# Fitting a nanobody to the sheet face of an RNA recognition motif

A binder for this site has to handle mixed chemistry. The target, an RNA recognition motif (RRM) from Multiple RNA-binding domain-containing protein 1 of *Emericella nidulans*, exposes phenylalanines on a β-sheet among arginines, lysines, serines and an aspartate. The problem is to cover the nonpolar surface without stranding the charged and polar groups beside it.

Target sequence: TRVFVSGLPPTLTNDQLKKHFETRFHVTDAHVLPKRRIGFVGFKSSEAAQQAVSYFNKTYMRMSKISVDIAKP

Starting nanobody (VHH): EVQLVESGGGTVQPGGSLRLSCEVSGTSNYILEMGWDRQAPGKQRELVATISYSDYTDYADSVKGRFAISRDKDKNTVYLEMNNLKPEDTAVYYCDVLYWNSAAERYQFSWGQGTQVTVSS

Co-folded model of the target and the binder:
């Protein structure tokens, strides 16, 4: 029920990542690895995660184009 | 346990090219991202290039336009094509992988032992 996000802005925090996805979906948790510009975002269901991929993949966060894919548990 | 084996390093003149390879083995786990870091003597390790399992690539500014990362989907192998090499590219280059470690039930990074790249006239 998580997605893997790449291409994140270089100084993004966990809370900022969570808030970005929360504009559209209920997010259970978010975790950023800022040195790698990647992160994980959790959702209530695999359906919510799949919808988040469809909505956010290849969109922009600030000036960075992000990639969003389903993460395996 | 995951094993990463780098190869392709060596000594080359400025302006030259090298192709690094890294084969990832020892896991049936889900690989999310592969990449290359480097560390020059007395410097901090820096990220060079990454490629995700969906083929999203990212590069350090210092190597954009000169380096290209790619992978072989069938062999869990990642490549770094390095062109127009400069003395400042001299470093030990480390392959890395981000994967789901099913035994530990967590996402985990692993790194190889590194391969030396030396650019000198």
């Amino acid at each position: 029920t998580r997605v893997f996000v790449s291409g994140l802005p270089p100084t993004l925090t966990n809370d900022q990542l969570k808030k970005h996805f929360e504009t559209r979906f209920h997010v259970t948790d978010a975790h950023v690895l800022p040195k790698r510009r990647i992160g994980f975002v959790g959702f209530k269901s695999s359906e919510a995660a799949q919808q988040a991929v469809s909505y956010f993949n290849k969109t922009y966060m600030r000036m960075s184009k992000i990639s969003v894919d389903i993460a395996k548990p | 346990e995951v094993q990463l084996v780098e190869s392709g390093g060596g000594t080359v003149q400025p302006g030259g090219s090298l192709r690094l390879s890294c084969e990832v083995s020892g896991t049936s786990n889900y690989i999310l991202e592969m990449g290359w870091d480097r560390q020059a003597p007395g410097k901090q390790r820096e990220l060079v290039a990454t490629i995700s399992y969906s083929d999203y690539t990212d590069y350090a500014d210092s190597v954009k336009g000169r380096f290209a990362i790619s992978r072989d989907k069938d062999k869990n192998t990642v490549y770094l094509e390095m062109n127009n090499l400069k003395p400042e590219d001299t470093a030990v280059y480390y392959c890395d992988v981000l994967y789901w470690n099913s035994a530990a039930e967590r996402y985990q990074f692993s790194w190889g032992q590194g391969t030396q790249v030396t650019v000198s006239s």

All structures and binding effects described here come from computational prediction, and none has been measured in the laboratory. Residues are numbered sequentially along each chain, not by an antibody scheme.

In the starting model, binder L32 and L98 cover target F4, while binder L32 and Y107 meet target F40. Binder E33 and D96 form salt bridges with target R36, and binder D58 pairs with target R37. Each step alters the nanobody and is compared with the best design so far.

## Step 1: Y107N/F109I

Y107N/F109I is predicted to weaken binding. In the starting CDR3, Y107 lies against target F40 and hydrogen-bonds to the backbone of target K72, while F109 rests on target L33 and R36. The variant cannot be placed reliably, so its contacts are unknown. Removing both rings may cost too much nonpolar contact, but neither change can be blamed alone. The starting design stays.

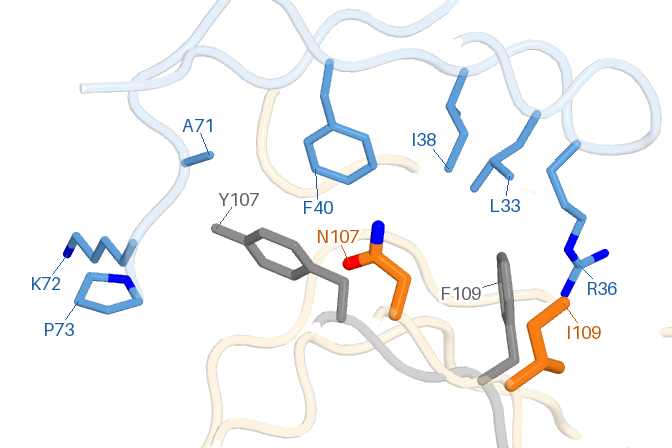
Y107N/F109I near target L33, R36, F40 and K72, with old side chains in gray, new ones in orange and target residues in blue. Only one of the repeated predictions is pictured each time, with dashes for its possible hydrogen bonds; the text counts only contacts that most of the models share.

## Step 2: Y56N/Y107V

With Y56N/Y107V, the nanobody is expected to be a weaker binder. Y56 in CDR2 originally spans target S6, G7 and S67, and Y107 covers target F40. Both replacements are smaller, and asparagine is also more polar. No dependable model of the complex emerges to show which matters, and both changes are dropped.

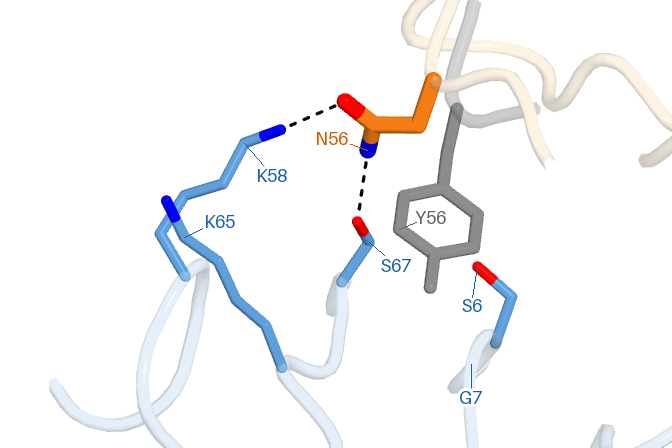
Y56N beside target S6, G7, K58, K65 and S67.

## Step 3: E33M/Y53K/Y107F

E33M/Y53K/Y107F leaves predicted binding about the same. In CDR1, M33 trades a salt bridge with target R36 for nonpolar contact with target F4 and I38, while framework D37 pairs with that arginine instead. K53 in CDR2 still touches target D69 but loses the tyrosine's hydrogen bond to the target I70 backbone. F107 likewise loses its backbone bond, though it meets target F40 and A71. Gains and losses may cancel, and the starting design remains.

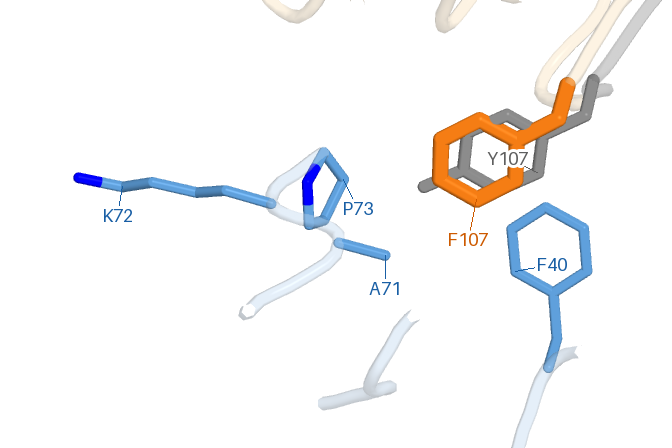
Y107F with target F40, A71, K72 and P73.

## Step 4: Y30F/Y107F/F109Y

The predicted effect of Y30F/Y107F/F109Y is negative. These changes remove hydroxyls from Y30 in CDR1, beside target K72, and from Y107, and add one where F109 meets target L33 and R36. Every ring survives, yet the model finds no convincing binding position. The earlier contacts do not reveal why, and the variant is set aside.

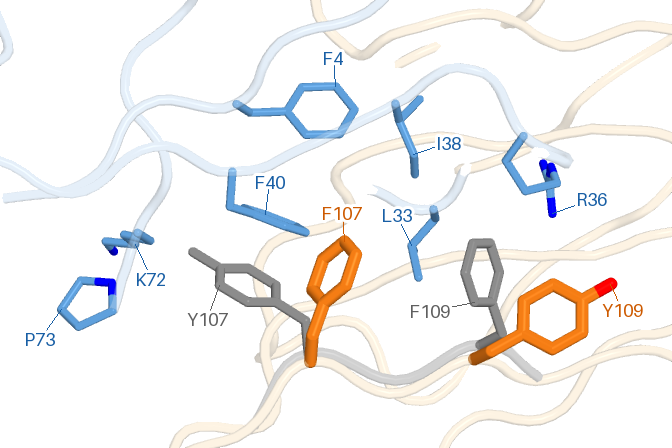
Y107F/F109Y laid onto the earlier design's pose, near target L33, R36, F40 and K72.

## Step 5: D58N

D58N makes little difference to predicted binding. The CDR2 aspartate forms a salt bridge with target R37, whereas the neutral asparagine only grazes it. This suggests that the ion pair contributes little, as is common where water competes for both charges. D58 is retained.

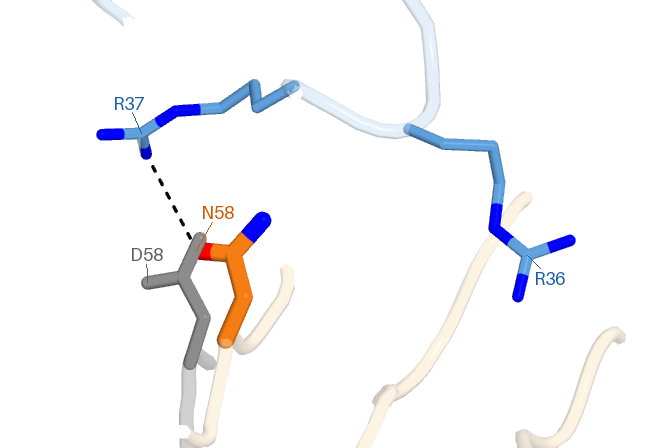
D58N next to target R36 and R37.

## Step 6: Y53R

Y53R is predicted to strengthen binding. The arginine keeps the tyrosine's contact with target D69 and plausibly suits that acidic neighbor better. The hydrogen bond from position 53 to the target I70 backbone disappears, but binder Y30 takes it over, and both Y30 and Y107 now reach target A71. The benefit may therefore be partly indirect. This becomes the best design so far.

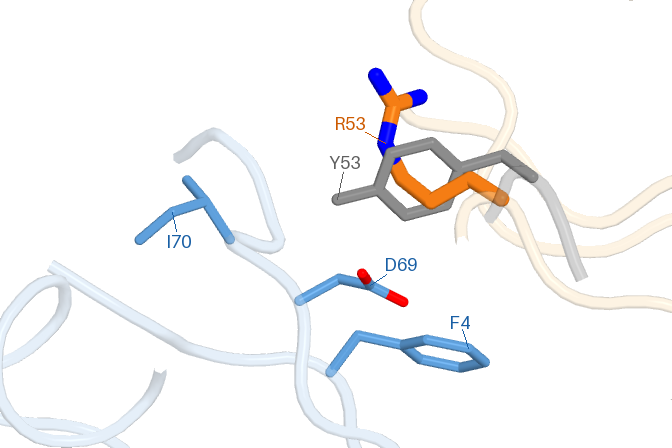
Y53R with target F4, D69 and I70.

## Step 7: Y107S

Y107S yields what is expected to be a stronger binder. Tyrosine touches target F40 and A71, while the much smaller serine touches only F40. The contacts do not explain the gain, although they suggest that a ring is not essential here. S107 is carried forward with R53.

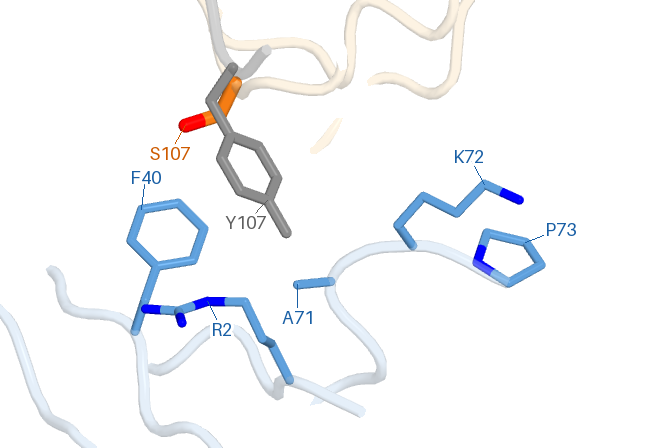
Y107S among target R2, F40, A71, K72 and P73.

## Step 8: Q108E

For Q108E, the predicted effect is neutral. Neither side chain at this CDR3 position makes lasting contact with the target, so the added charge has no evident partner. A hydrogen bond appears between binder Y56 and target R37 without clear benefit, and Q108 stays.

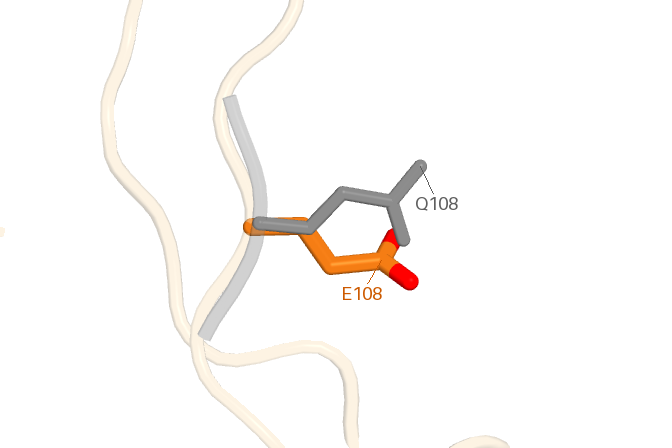
Q108E, with no target residue close enough to be drawn.

## Step 9: Y30F/S107Y

Together, Y30F and S107Y are predicted to weaken binding. F30 still lies along target A71, K72 and P73 but loses its contact and backbone hydrogen bond with target I70. Y107 reaches target R2 and A71 as well as F40. Because S107Y undoes the previous gain, the decline need not come from the missing hydroxyl at position 30. Neither change is kept.

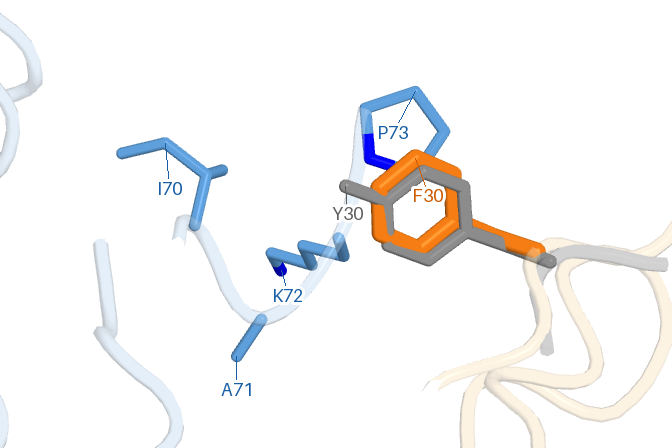
Y30F alongside target I70, A71, K72 and P73.

## Step 10: R53G/L98T/S107Y

R53G/L98T/S107Y is expected to be a much weaker binder. Glycine removes a side chain that by now forms a salt bridge with target D69. Threonine puts a shorter, more polar group where L98 in CDR3 covers target F4, and tyrosine restores bulk beside target F40. With no trustworthy structure for the variant, these costs cannot be separated. The design from step 7 stands.

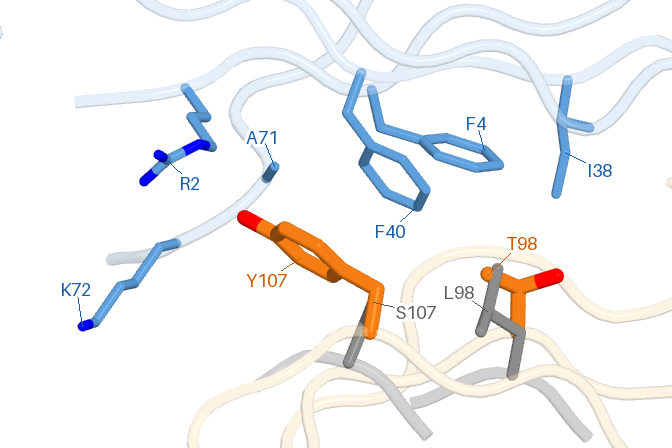
S107Y/L98T near target R2, F4, I38, F40 and A71.

## Step 11: Y30F/Y56V

The predicted effect of Y30F/Y56V is strongly positive. F30 gives up the backbone hydrogen bond but remains against target I70, K72 and P73. V56 leaves the tyrosine's place over target S6 and G7 and settles against target K58, K65 and S67, where a compact nonpolar group can meet the lysines' hydrocarbon stems.

The surroundings shift too. Binder S52 gains a hydrogen bond to target S67, and binder E33 exchanges its salt bridge with target R36 for contact with target F4 and a hydrogen bond to target S6. Valine plausibly lets CDR2 seat better, though this step does not isolate it. Both changes enter the best design so far.

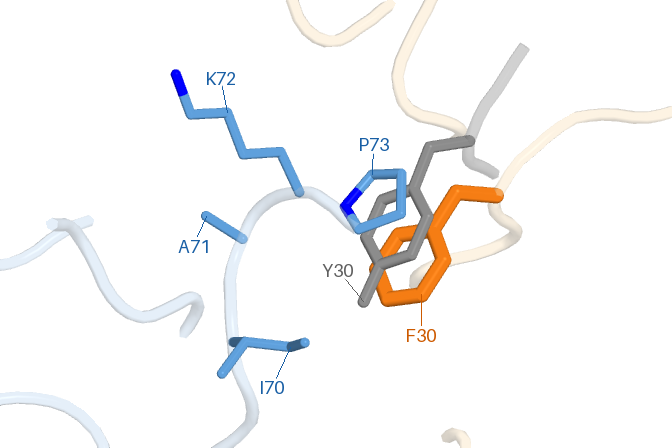
Y30F against target I70, A71, K72 and P73.

## Step 12: F30Y/E33R/S107Y

F30Y/E33R/S107Y is predicted to strengthen binding. Y30 recovers its hydrogen bond to the target I70 backbone. Y107 covers target F40, which serine now scarcely reaches, and hydrogen-bonds to the target A71 backbone.

R33 keeps the glutamate's contacts with target F4 and S6, adding contact with target I38 and a hydrogen bond to the target R36 backbone. It brings like charges together, but its long stem and hydrogen-bonding tip may compensate. Binder R53 now touches target D69 without a salt bridge. All three changes are kept, and the credit belongs to the combination.

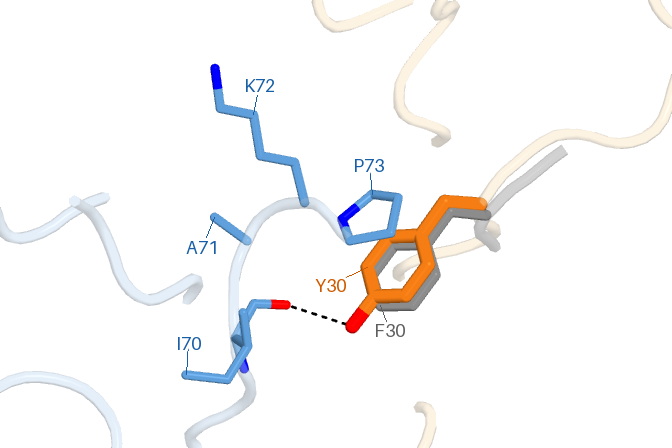
F30Y with target I70, A71, K72 and P73.

## Step 13: L32R/T50V

L32R/T50V is predicted to weaken binding sharply. L32 in CDR1 sits against target F4 and A71, while T50 in CDR2 only brushes target S6. The variant has no reliable modelled position. Forcing a charge into the leucine's nonpolar surroundings is the likelier cause, although T50V is not tested alone. Both are discarded.

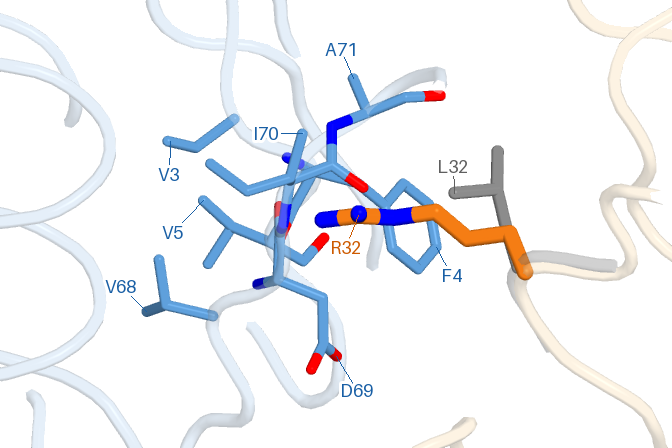
L32R laid onto the earlier design's pose, near target F4, V68, D69, I70 and A71.

## Step 14: V56F

V56F alone gives a strongly negative predicted effect. The ring keeps contact with target K65 and S67 and reaches target G7 and I66, but leaves target K58. Its CDR2 neighbors also lose interactions: binder S52 its hydrogen bond to target S67, binder S54 its bond to target N57, and binder R53 its contact with target D69. Extra bulk appears to unseat the loop, consistent with the gain when valine replaced tyrosine. V56 stays.

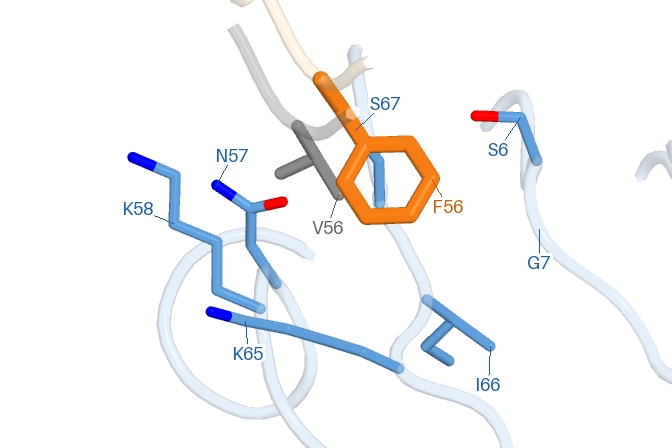
V56F among target G7, N57, K58, K65, I66 and S67.

## Step 15: R33Y/W100N

A much weaker binder is expected from R33Y/W100N. Y33 still meets target F4 and I38 and hydrogen-bonds to target R36, but loses the bond to target S6. In CDR3, asparagine only skims target A71 and K72, where tryptophan lay against target K72 and P73. Binder Y30 also loses touch with target K72. Either change could be responsible, and neither is adopted.

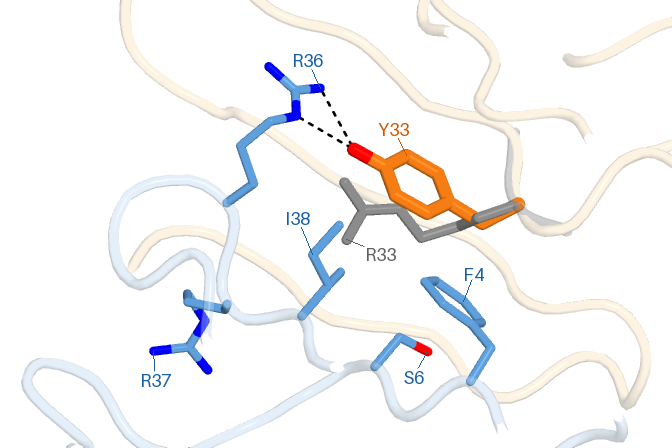
R33Y beside target F4, S6, R36, R37 and I38.

## Step 16: S52T/Y107H

For S52T/Y107H, the predicted effect is positive. Threonine preserves the hydrogen bond to target S67 and adds close contact with it, presumably through the extra methyl group. Histidine reproduces the tyrosine's contacts with target F40 and A71, including the backbone hydrogen bond, using a smaller ring. Their separate contributions are unknown, and both are carried forward.

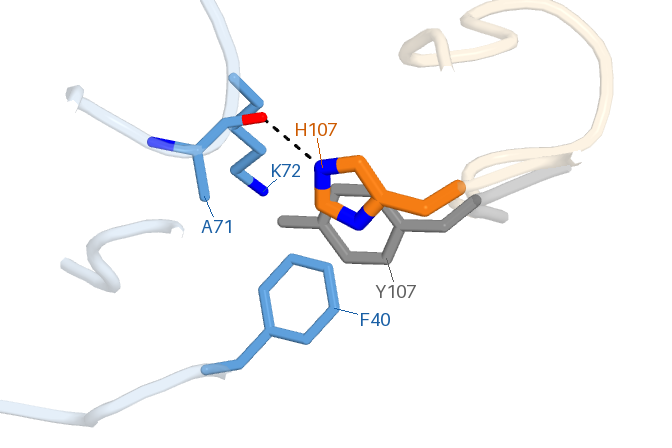
Y107H with target F40, A71 and K72.

## Step 17: Y30F

On its own, Y30F leaves predicted binding essentially unchanged. The ring stays against target I70 through P73 despite losing the backbone hydrogen bond. Nearby, binder R53 forms a salt bridge with target D69, while binder S54 loses its hydrogen bond to that aspartate. The hydroxyl seems dispensable in this setting, which further suggests that Y56V drove the gain in step 11. Y30 is retained.

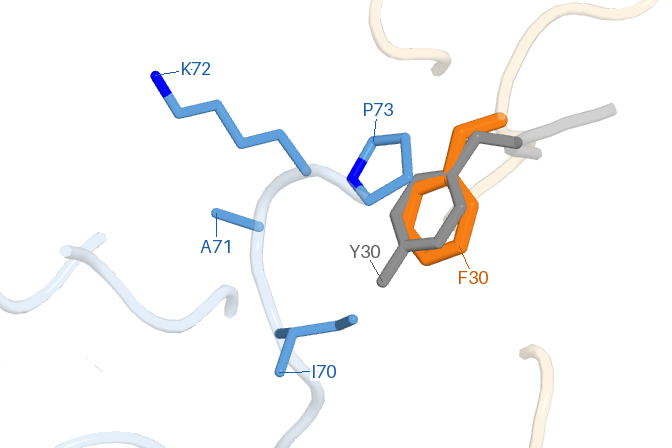
Y30F next to target I70, A71, K72 and P73.

## The resulting design

The best design overall comes from step 16 and differs from the start by E33R/S52T/Y53R/Y56V/Y107H. Its interface is modelled with confidence, and it is expected to be a much stronger binder than the starting nanobody.

Final sequence: EVQLVESGGGTVQPGGSLRLSCEVSGTSNYILRMGWDRQAPGKQRELVATITRSDVTDYADSVKGRFAISRDKDKNTVYLEMNNLKPEDTAVYYCDVLYWNSAAERHQFSWGQGTQVTVSS

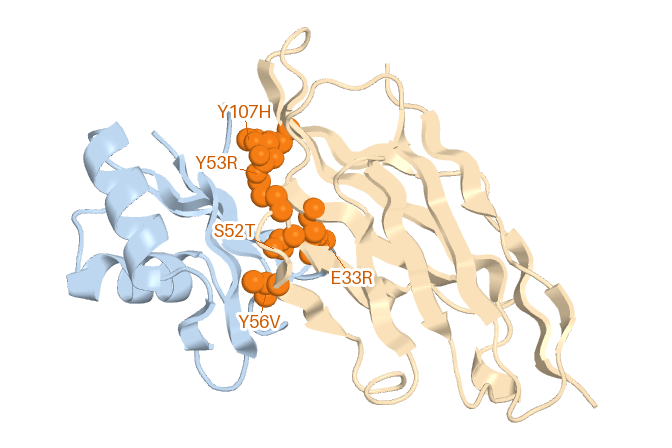
The whole final complex, with the target in pale blue, the binder in pale orange and side chains that differ from the start as orange spheres.

## What this target wants from a binder

The predictions favor nonpolar cover for target F4, supplied by binder L32, L98 and the stem of R33, whose tip can hydrogen-bond to target S6 and the target R36 backbone. Rings at binder positions 30 and 100 line the target's C-terminal stretch, with tyrosine or phenylalanine serving at 30. Position 107 depends on context: serine is preferred to tyrosine early, while histidine covers target F40 and A71 in the final design.

In CDR2, the predictions favor compact, nonpolar V56 against target K58, K65 and S67, a small hydroxyl-bearing residue at 52, and arginine at 53 beside target D69. Binder D37 and D96 pair with target R36, and binder L47 and F109 rest against it, though none is tested alone. The charges tried at binder positions 58 and 108 matter little.

The clearest thing to avoid is a bulky ring at position 56 once the loop is seated. Combinations that put a charge at 32, or shrink L98 or W100 to a polar residue, are also predicted to weaken binding greatly, although those changes are never isolated.